# Side-chain swaps in a nanobody against a UPF0102 protein

The target is UPF0102 protein J2S35_001809 from Micrococcaceae.

Target sequence: MGRNQELGAAGEARVATWLEDHGVIVVARNWRGSAGEADIIGDDGVRLRVVEVKTRSSGACGHPLEAIGPEKYQRLWRLGQEFRAGFGQSRDLVVDAAAVSVEQGRLAVEYLADVRP

Starting nanobody, numbered sequentially like the target: QVQLVESGGGSVQAGGSLRLSCVASGDTFSINVVGWFRQAPGKEREGVAALFVRQGRAYYADSVKGRFTVSLDNAKNTVYLQMNSLKPEDTALYYCAASVSRDINFGDPEYYDYWGQGTQVTVSA

Predicted starting complex, target first:
């Protein structure tokens, strides 16, 4: 396992904790569907949130969150629809993005709700 | 270590009610989700309901919404499944399960770490 994969897993866990602190129940992590894998699926009581997590090491340039391109958005949306079908409850879906960066030895979260291509 | 014991199964006529109990013991503080599953003869085990115990939020399969309710009694470390308006299709062996896992999909039995022995529910026409 490389350092980037270890950092990615830590970043996803940090976002899951961040979501719980903000009133979102994490109902699935690393959820596999027919079109791939969703990092986090959350339920905020109103919507199901499919969350894409991107983690960057300390010292990376201060790039803002990359826009989720149309193809990636479509895959995440399909994964959310597949999860919702198994969930057995109709709830609107949104796709969110979370960026995790290393700042002074800590993982900092920047969260963007309802991102669209 | 978590141990789960179900009780409350039995036979009832269609339209009747039963309440199942799932008593948890051991390291109950580690439990994140308690799920109820059922398995009818010749069928796959399926998720019925789940309770995220810290948040108190419950989820239900479409086939049981409005008829089944999950609740928690923290003082007794017991999760209940109240089953109303029972149908013959609800006949199955019912299991409670607990997840302490980092990864979760509350409707999928593979995501649960501890299981009870099961309690039979039989609903006659």
């Amino acid at each position: 396992m490389g350092r980037n994969q270890e950092l990615g897993a830590a970043g996803e866990a940090r976002v899951a904790t961040w979501l719980e602190d903000h009133g979102v129940i994490v109902v699935a992590r690393n959820w596999r569907g027919s079109a791939g894998e969703a990092d986090i699926i959350g339920d905020d009581g109103v919507r199901l949130r499919v969350v894409e997590v991107k983690t960057r090491s300390s010292g990376a340039c201060g790039h803002p969150l990359e826009a989720i391109g149309p193809e990636k958005y479509q895959r995440l949306w399909r994964l959310g629809q597949e999860f919702r079908a198994g969930f057995g409850q109709s709830r609107d879906l949104v796709v969110d993005a979370a960026a995790v960066s290393v700042e002074q030895g800590r993982l900092a979260v920047e969260y963007l709700a309802d991102v669209r291509p | 270590q978590v141990q789960l014991v179900e009780s409350g199964g039995g036979s009832v006529q269609a339209g009747g009610s039963l309440r199942l109990s799932c008593v948890a013991s051991g390291d109950t503080f580690s439990i994140n989700v308690v799920g109820w599953f059922r398995q009818a003869p010749g069928k796959e085990r399926e998720g019925v309901a789940a309770l995220f115990v810290r948040q108190g939020r419950a989820y239900y399969a479409d086939s049981v919404k409005g008829r089944f309710t999950v609740s928690l009694d923290n003082a007794k470390n017991t999760v209940y499944l109240q089953m109303n308006s029972l149908k013959p299709e609800d006949t199955a062996l019912y299991y409670c399960a607990a997840s302490v896992s980092r990864d979760i999909n509350f409707g999928d039995p593979e995501y649960y770490d501890y299981w009870g022995q099961g309690t039979q529910v039989t609903v006659s026409a």

Every structure and binding effect described here is predicted by computation, not measured.

## 1. A58P and D103Y

The binder's A58, in CDR2, has no lasting target contact, and D103, in CDR3, only grazes target R29 and N30. What do proline and tyrosine do in their places?

The pair is predicted to destabilize the complex greatly, so the start remains the working design. The variant has no reliable placement on the target, and neither swap can be blamed individually.

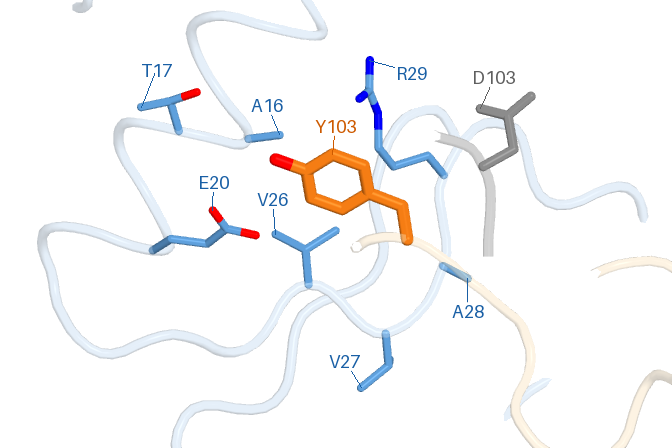
D103Y overlaid on the earlier pose near target E20, V27 and R29, with the old side chain gray, the new one orange and the target blue. These views use one predicted model apiece and draw its polar contacts as dashes; the description keeps to bonds found in a majority of the models.

## 2. R57W

In CDR2, R57 lies against target I25 and forms a salt bridge with target D43. How does tryptophan compare?

This variant scores below the working design and is dropped. Its binding position is uncertain. A rigid, uncharged ring probably suits the acidic D43 less well than a flexible arginine does.

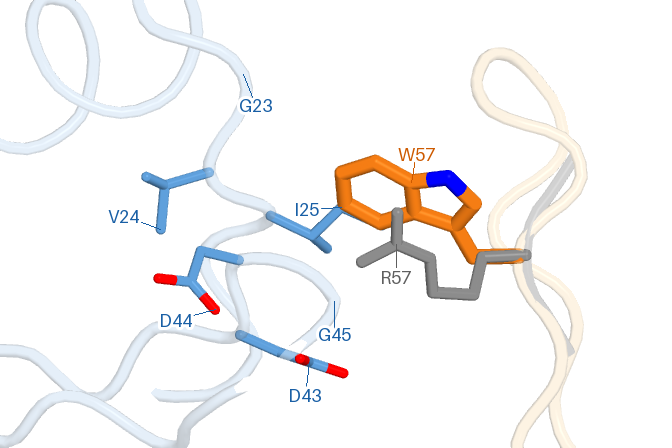
R57W overlaid on the earlier pose, with target I25, D43 and D44.

## 3. D103Y and F106I

The binder's D103 brushes target R29 and N30, while F106, also in CDR3, rests on hydrophobic target residues V27, F83 and F87. What follows from tyrosine at 103 and isoleucine at 106?

Together they are predicted to stabilize the complex, and both enter the working design. Y103 packs against target R29. I106 contacts target F87 and forms a backbone hydrogen bond with V27. The smaller side chain may let CDR3 settle against the target strand, though this variant cannot divide the credit.

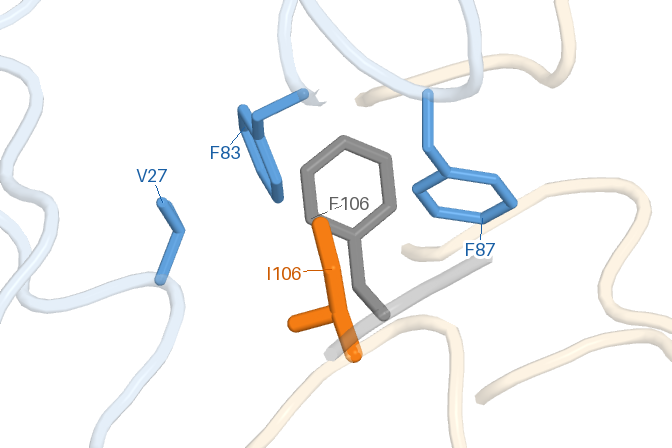
F106I with target V27, F83 and F87.

## 4. S99P

The binder's S99, early in CDR3, makes no consistent target contact. Does proline there matter?

The swap is expected to help and is carried forward. P99 also stays clear of the target, so contacts do not explain the gain. Proline restricts the backbone and may hold the loop in a useful shape.

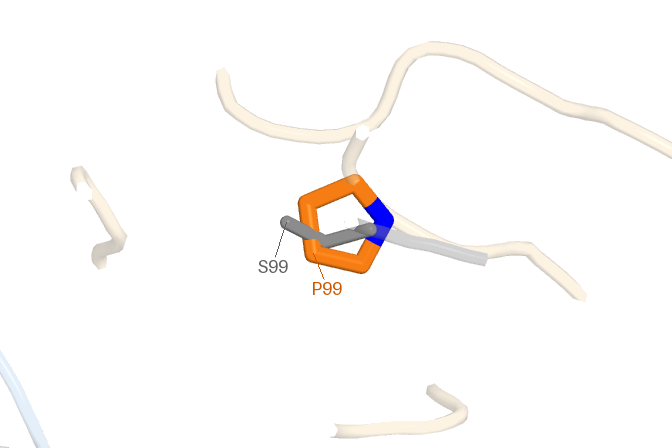
S99P, with no target residue near enough to show.

## 5. A58P

The backbone of binder A58 now hydrogen-bonds to target Q89. What does proline do on its own?

The variant scores about level with the working design and is not adopted. P58 keeps the bond, and neighbouring Y59 gains contact with target G88. Proline appears tolerable here, presumably because the bond uses the backbone carbonyl, which it retains.

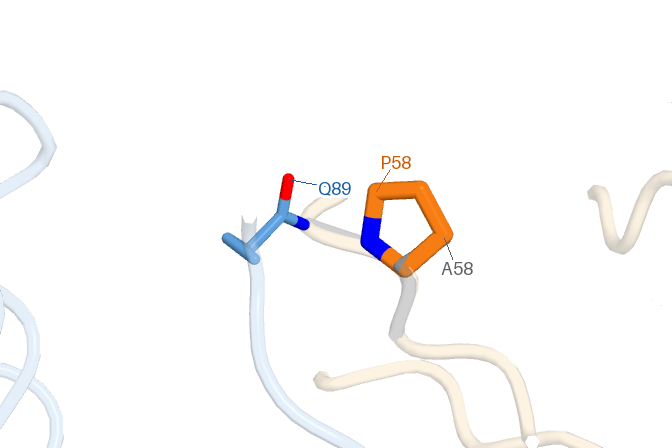
A58P beside target Q89.

## 6. Y59Q, I104V and G107I

In CDR2, Y59 contacts target V27, D43, F87 and Q89 and hydrogen-bonds to D43. In CDR3, I104 pairs backbone to backbone with target R29, and G107 grazes F87. How do glutamine, valine and isoleucine fare in these places?

They are expected to hurt badly and are discarded. No dependable binding arrangement emerges. Losing the broad tyrosine ring is a plausible cause, as is crowding at 107.

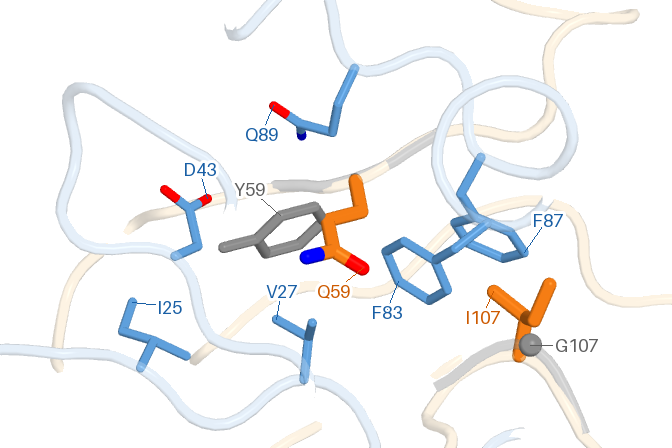
Y59Q and G107I overlaid on the earlier pose, with target V27, D43, F83 and F87.

## 7. F52I, V53T and I104F

In CDR2, F52 covers target I25 and V27, while V53 has no regular contact. Binder I104 makes its backbone bond to target R29. What happens with isoleucine, threonine and phenylalanine, respectively?

The variant scores far below the working design, which stands. Its placement is unresolved. Isoleucine may cover the hydrophobic strand less fully, or a ring at 104 may disturb backbone pairing; the effects cannot be separated.

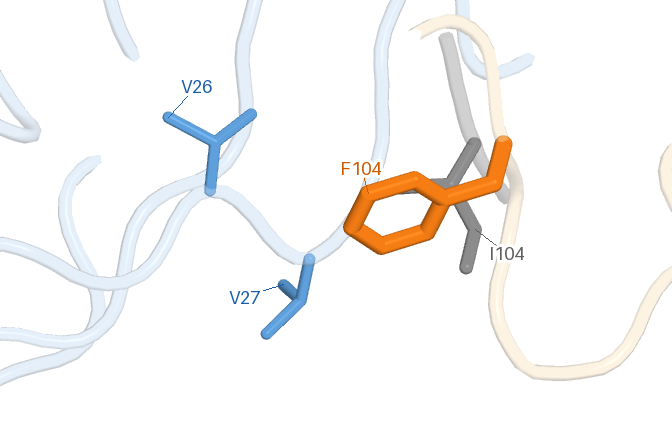
I104F overlaid on the earlier pose near target V26 and V27.

## 8. I106F

Binder I106 now touches target V27, F83 and F87, and its backbone bonds to V27. What if the original phenylalanine returns?

The reversal is predicted to destabilize the complex severely and leaves no trustworthy pose, so isoleucine stays. Phenylalanine was accommodated at the start, which suggests that the loop carrying P99 and Y103 sits differently and has less room for a ring.

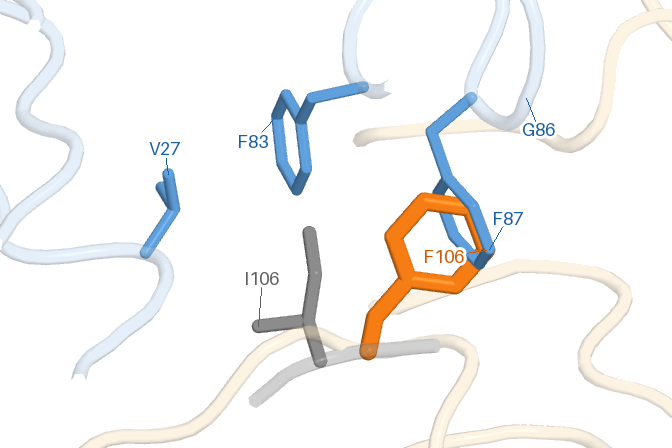
I106F overlaid on the earlier pose, with target V27, F83 and F87.

## 9. R57Y

Binder R57 contacts target I25 and pairs with D43, but also lies near the positively charged target R91. What does a neutral tyrosine do?

It is expected to hurt considerably and is not kept. Y57 packs against target I25, D43 and G45, but the salt bridge goes, as does binder I104's backbone bond to target R29. As with tryptophan, an aromatic ring seems a poor substitute for arginine's reach and hydrogen-bond donors, even with the like-charge pairing removed.

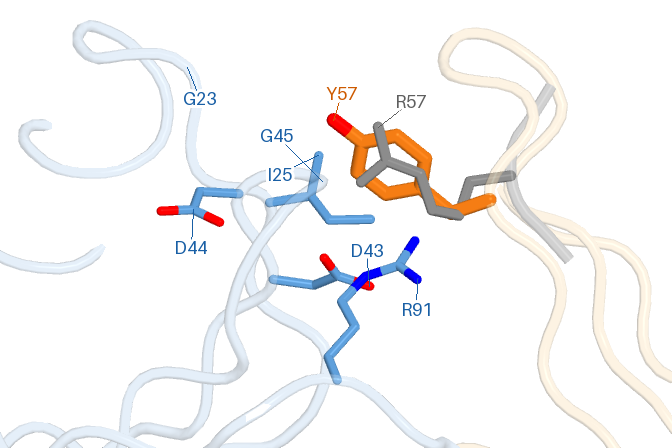
R57Y among target I25, D43, G45 and R91.

## 10. I106A

Binder I106 sits against target V27, F83 and F87. How does the much smaller alanine compare?

This variant scores well below the working design and is set aside. A106 only skims target V27 and F87, and binder Y103 loses a hydrogen bond to target N30 that it makes in the working design. A methyl group probably leaves the hydrophobic patch underfilled, loosening the loop.

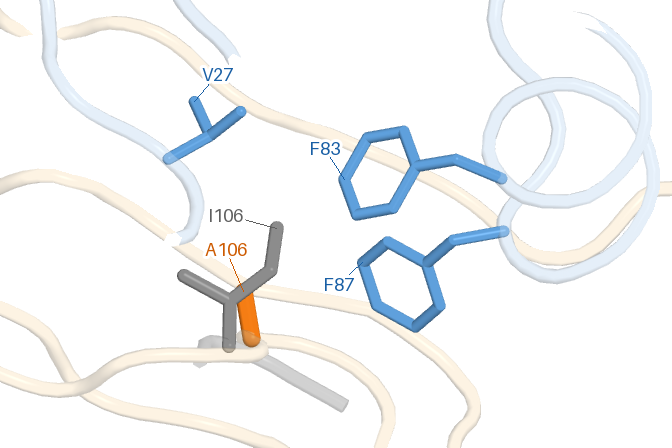
I106A with target V27, F83 and F87.

## 11. Q55Y, Y103W and I104D

In CDR2, Q55 rests on target I25. Binder Y103 packs against target R29 and hydrogen-bonds to N30, while I104 bonds to R29's backbone. What comes of tyrosine, tryptophan and aspartate at these positions?

A large destabilization is predicted, and the swaps are dropped. The model cannot place this variant with confidence. Tryptophan lacks tyrosine's hydroxyl, and aspartate brings charge near a hydrophobic strand, but any of the swaps could be responsible.

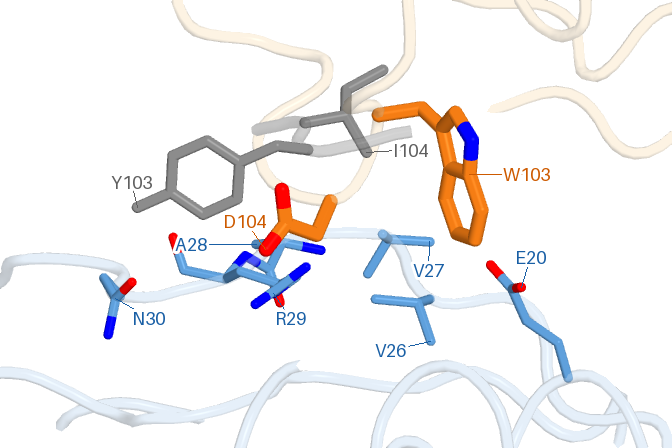
Y103W and I104D overlaid on the earlier pose, with target E20, V27, R29 and N30.

## 12. N105I and I106Y

In CDR3, N105 touches target A28, and I106 occupies the patch formed by target V27, F83 and F87. What is the effect of isoleucine at 105 with tyrosine at 106?

The pair is expected to hurt greatly, so the working design is unchanged. No convincing pose is found. Tyrosine may be too bulky, in keeping with variant 8, although N105I could contribute.

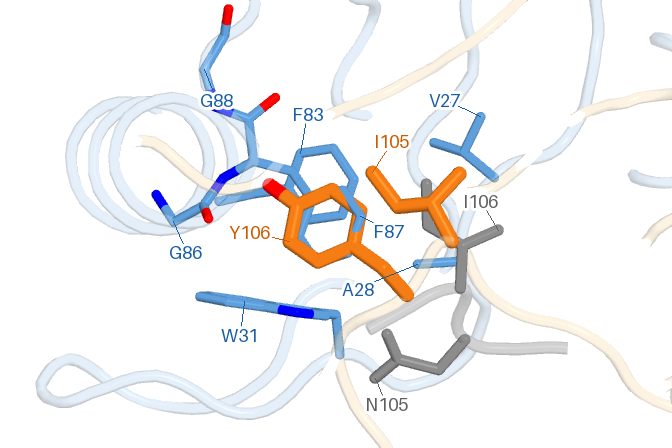
N105I and I106Y overlaid on the earlier pose, with target A28, W31, F83 and F87.

## 13. F52L, R102N and I106R

Binder F52 lies on target I25 and V27, R102 in CDR3 forms a salt bridge with target E20, and I106 meets the hydrophobic patch. How does the design respond to leucine, asparagine and arginine, in that order?

It scores far below the working design and is discarded, with its position on the target uncertain. Asparagine cannot form the salt bridge, and arginine at 106 would put charge among nonpolar side chains. Either is a reasonable suspect, as is the lost ring at 52.

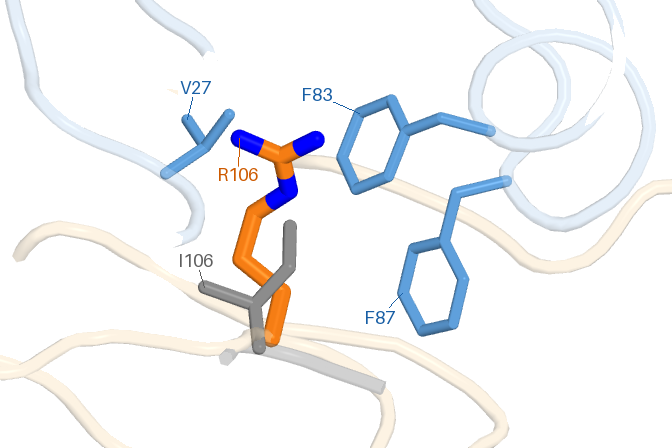
I106R overlaid on the earlier pose, with target V27, F83 and F87.

## 14. Y59Q and Y111W

Binder Y59 spans target V27, D43, F87 and Q89, whereas Y111, in CDR3, only brushes target R29. What do glutamine at 59 and tryptophan at 111 do?

They are predicted to destabilize the complex sharply and are not retained. There is no reliable pose. Y59Q is shared with variant 6, which points toward the lost ring, though that swap is never tested alone.

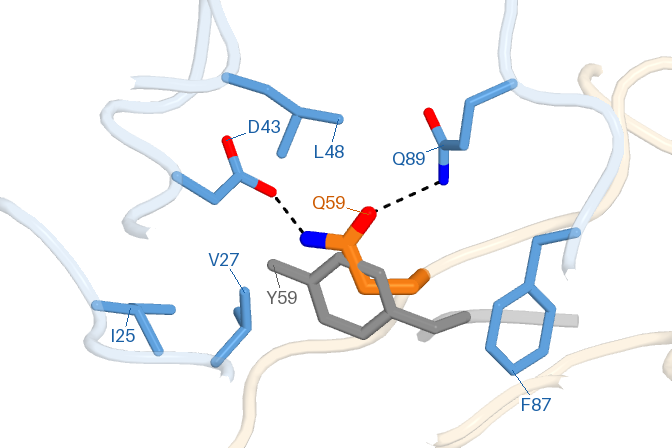
Y59Q with target V27, D43, F87 and Q89.

## 15. N32Y, R54K and A58P

Neither N32 in CDR1 nor R54 in CDR2 has a persistent target contact, and binder A58 bonds through its backbone to target Q89. What happens with tyrosine, lysine and proline, respectively?

The combination is predicted to stabilize the complex greatly and becomes the working design. Y32 and K54 remain off the target, and P58 keeps its bond. Binder A50 gains contact with target F87, while R57 loses its salt bridge but hydrogen-bonds to D43's backbone. A58P alone made little difference, so the gain presumably needs N32Y, R54K or both, perhaps through loop shape. The contacts do not clearly account for it.

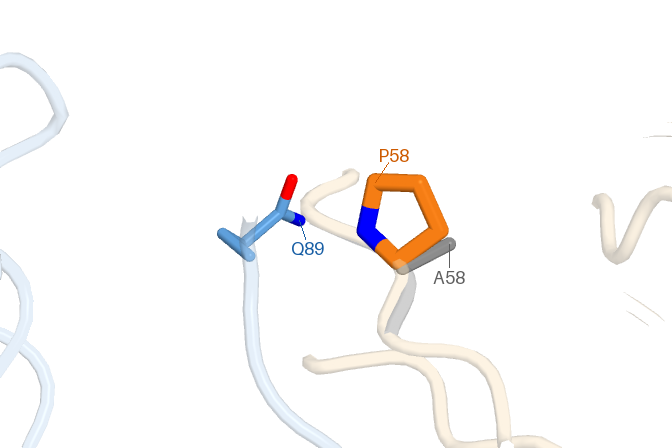
A58P next to target Q89.

## What this target wants from a binder

Variant 15 is the best overall, scoring far above the start with a confidently predicted interface. It carries N32Y, R54K, A58P, S99P, D103Y and F106I.

Final sequence: QVQLVESGGGSVQAGGSLRLSCVASGDTFSIYVVGWFRQAPGKEREGVAALFVKQGRPYYADSVKGRFTVSLDNAKNTVYLQMNSLKPEDTALYYCAAPVSRYINIGDPEYYDYWGQGTQVTVSA

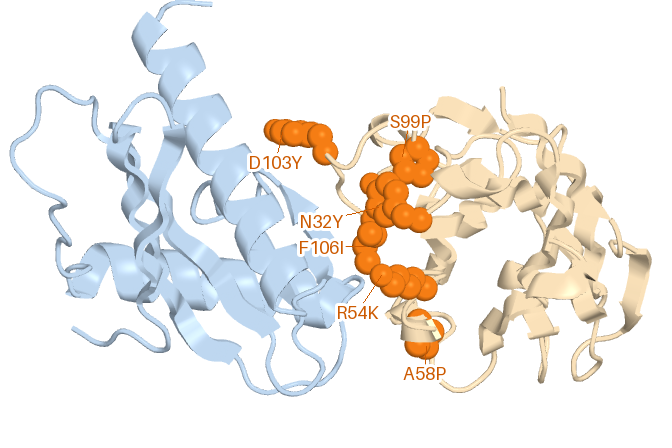
The final complex, with the target pale blue, the binder pale orange and the changed side chains as orange spheres.

The predictions favor hydrophobic cover for target I25, V27, F83 and F87. The clearest preference is at binder position 106, where the medium-sized, branched isoleucine outperforms both alanine and phenylalanine in the revised loop. Aromatic F52 and Y59 cover the adjoining surface and seem worth keeping, though they are changed only in combination with other swaps.

Polar contacts surround this core. The backbones of binder I104 and I106 pair with target R29 and V27, binder R102 meets target E20, and Y103 packs on target R29 while bonding to N30. Arginine is favored at binder 57, near target D43, although the salt bridge itself appears dispensable. Proline at 99 is expected to help without touching the target.

The predictions argue against aromatic rings at binder 57, against shrinking or enlarging I106 and, less certainly, against placing charge at 106 or giving up the ring of Y59.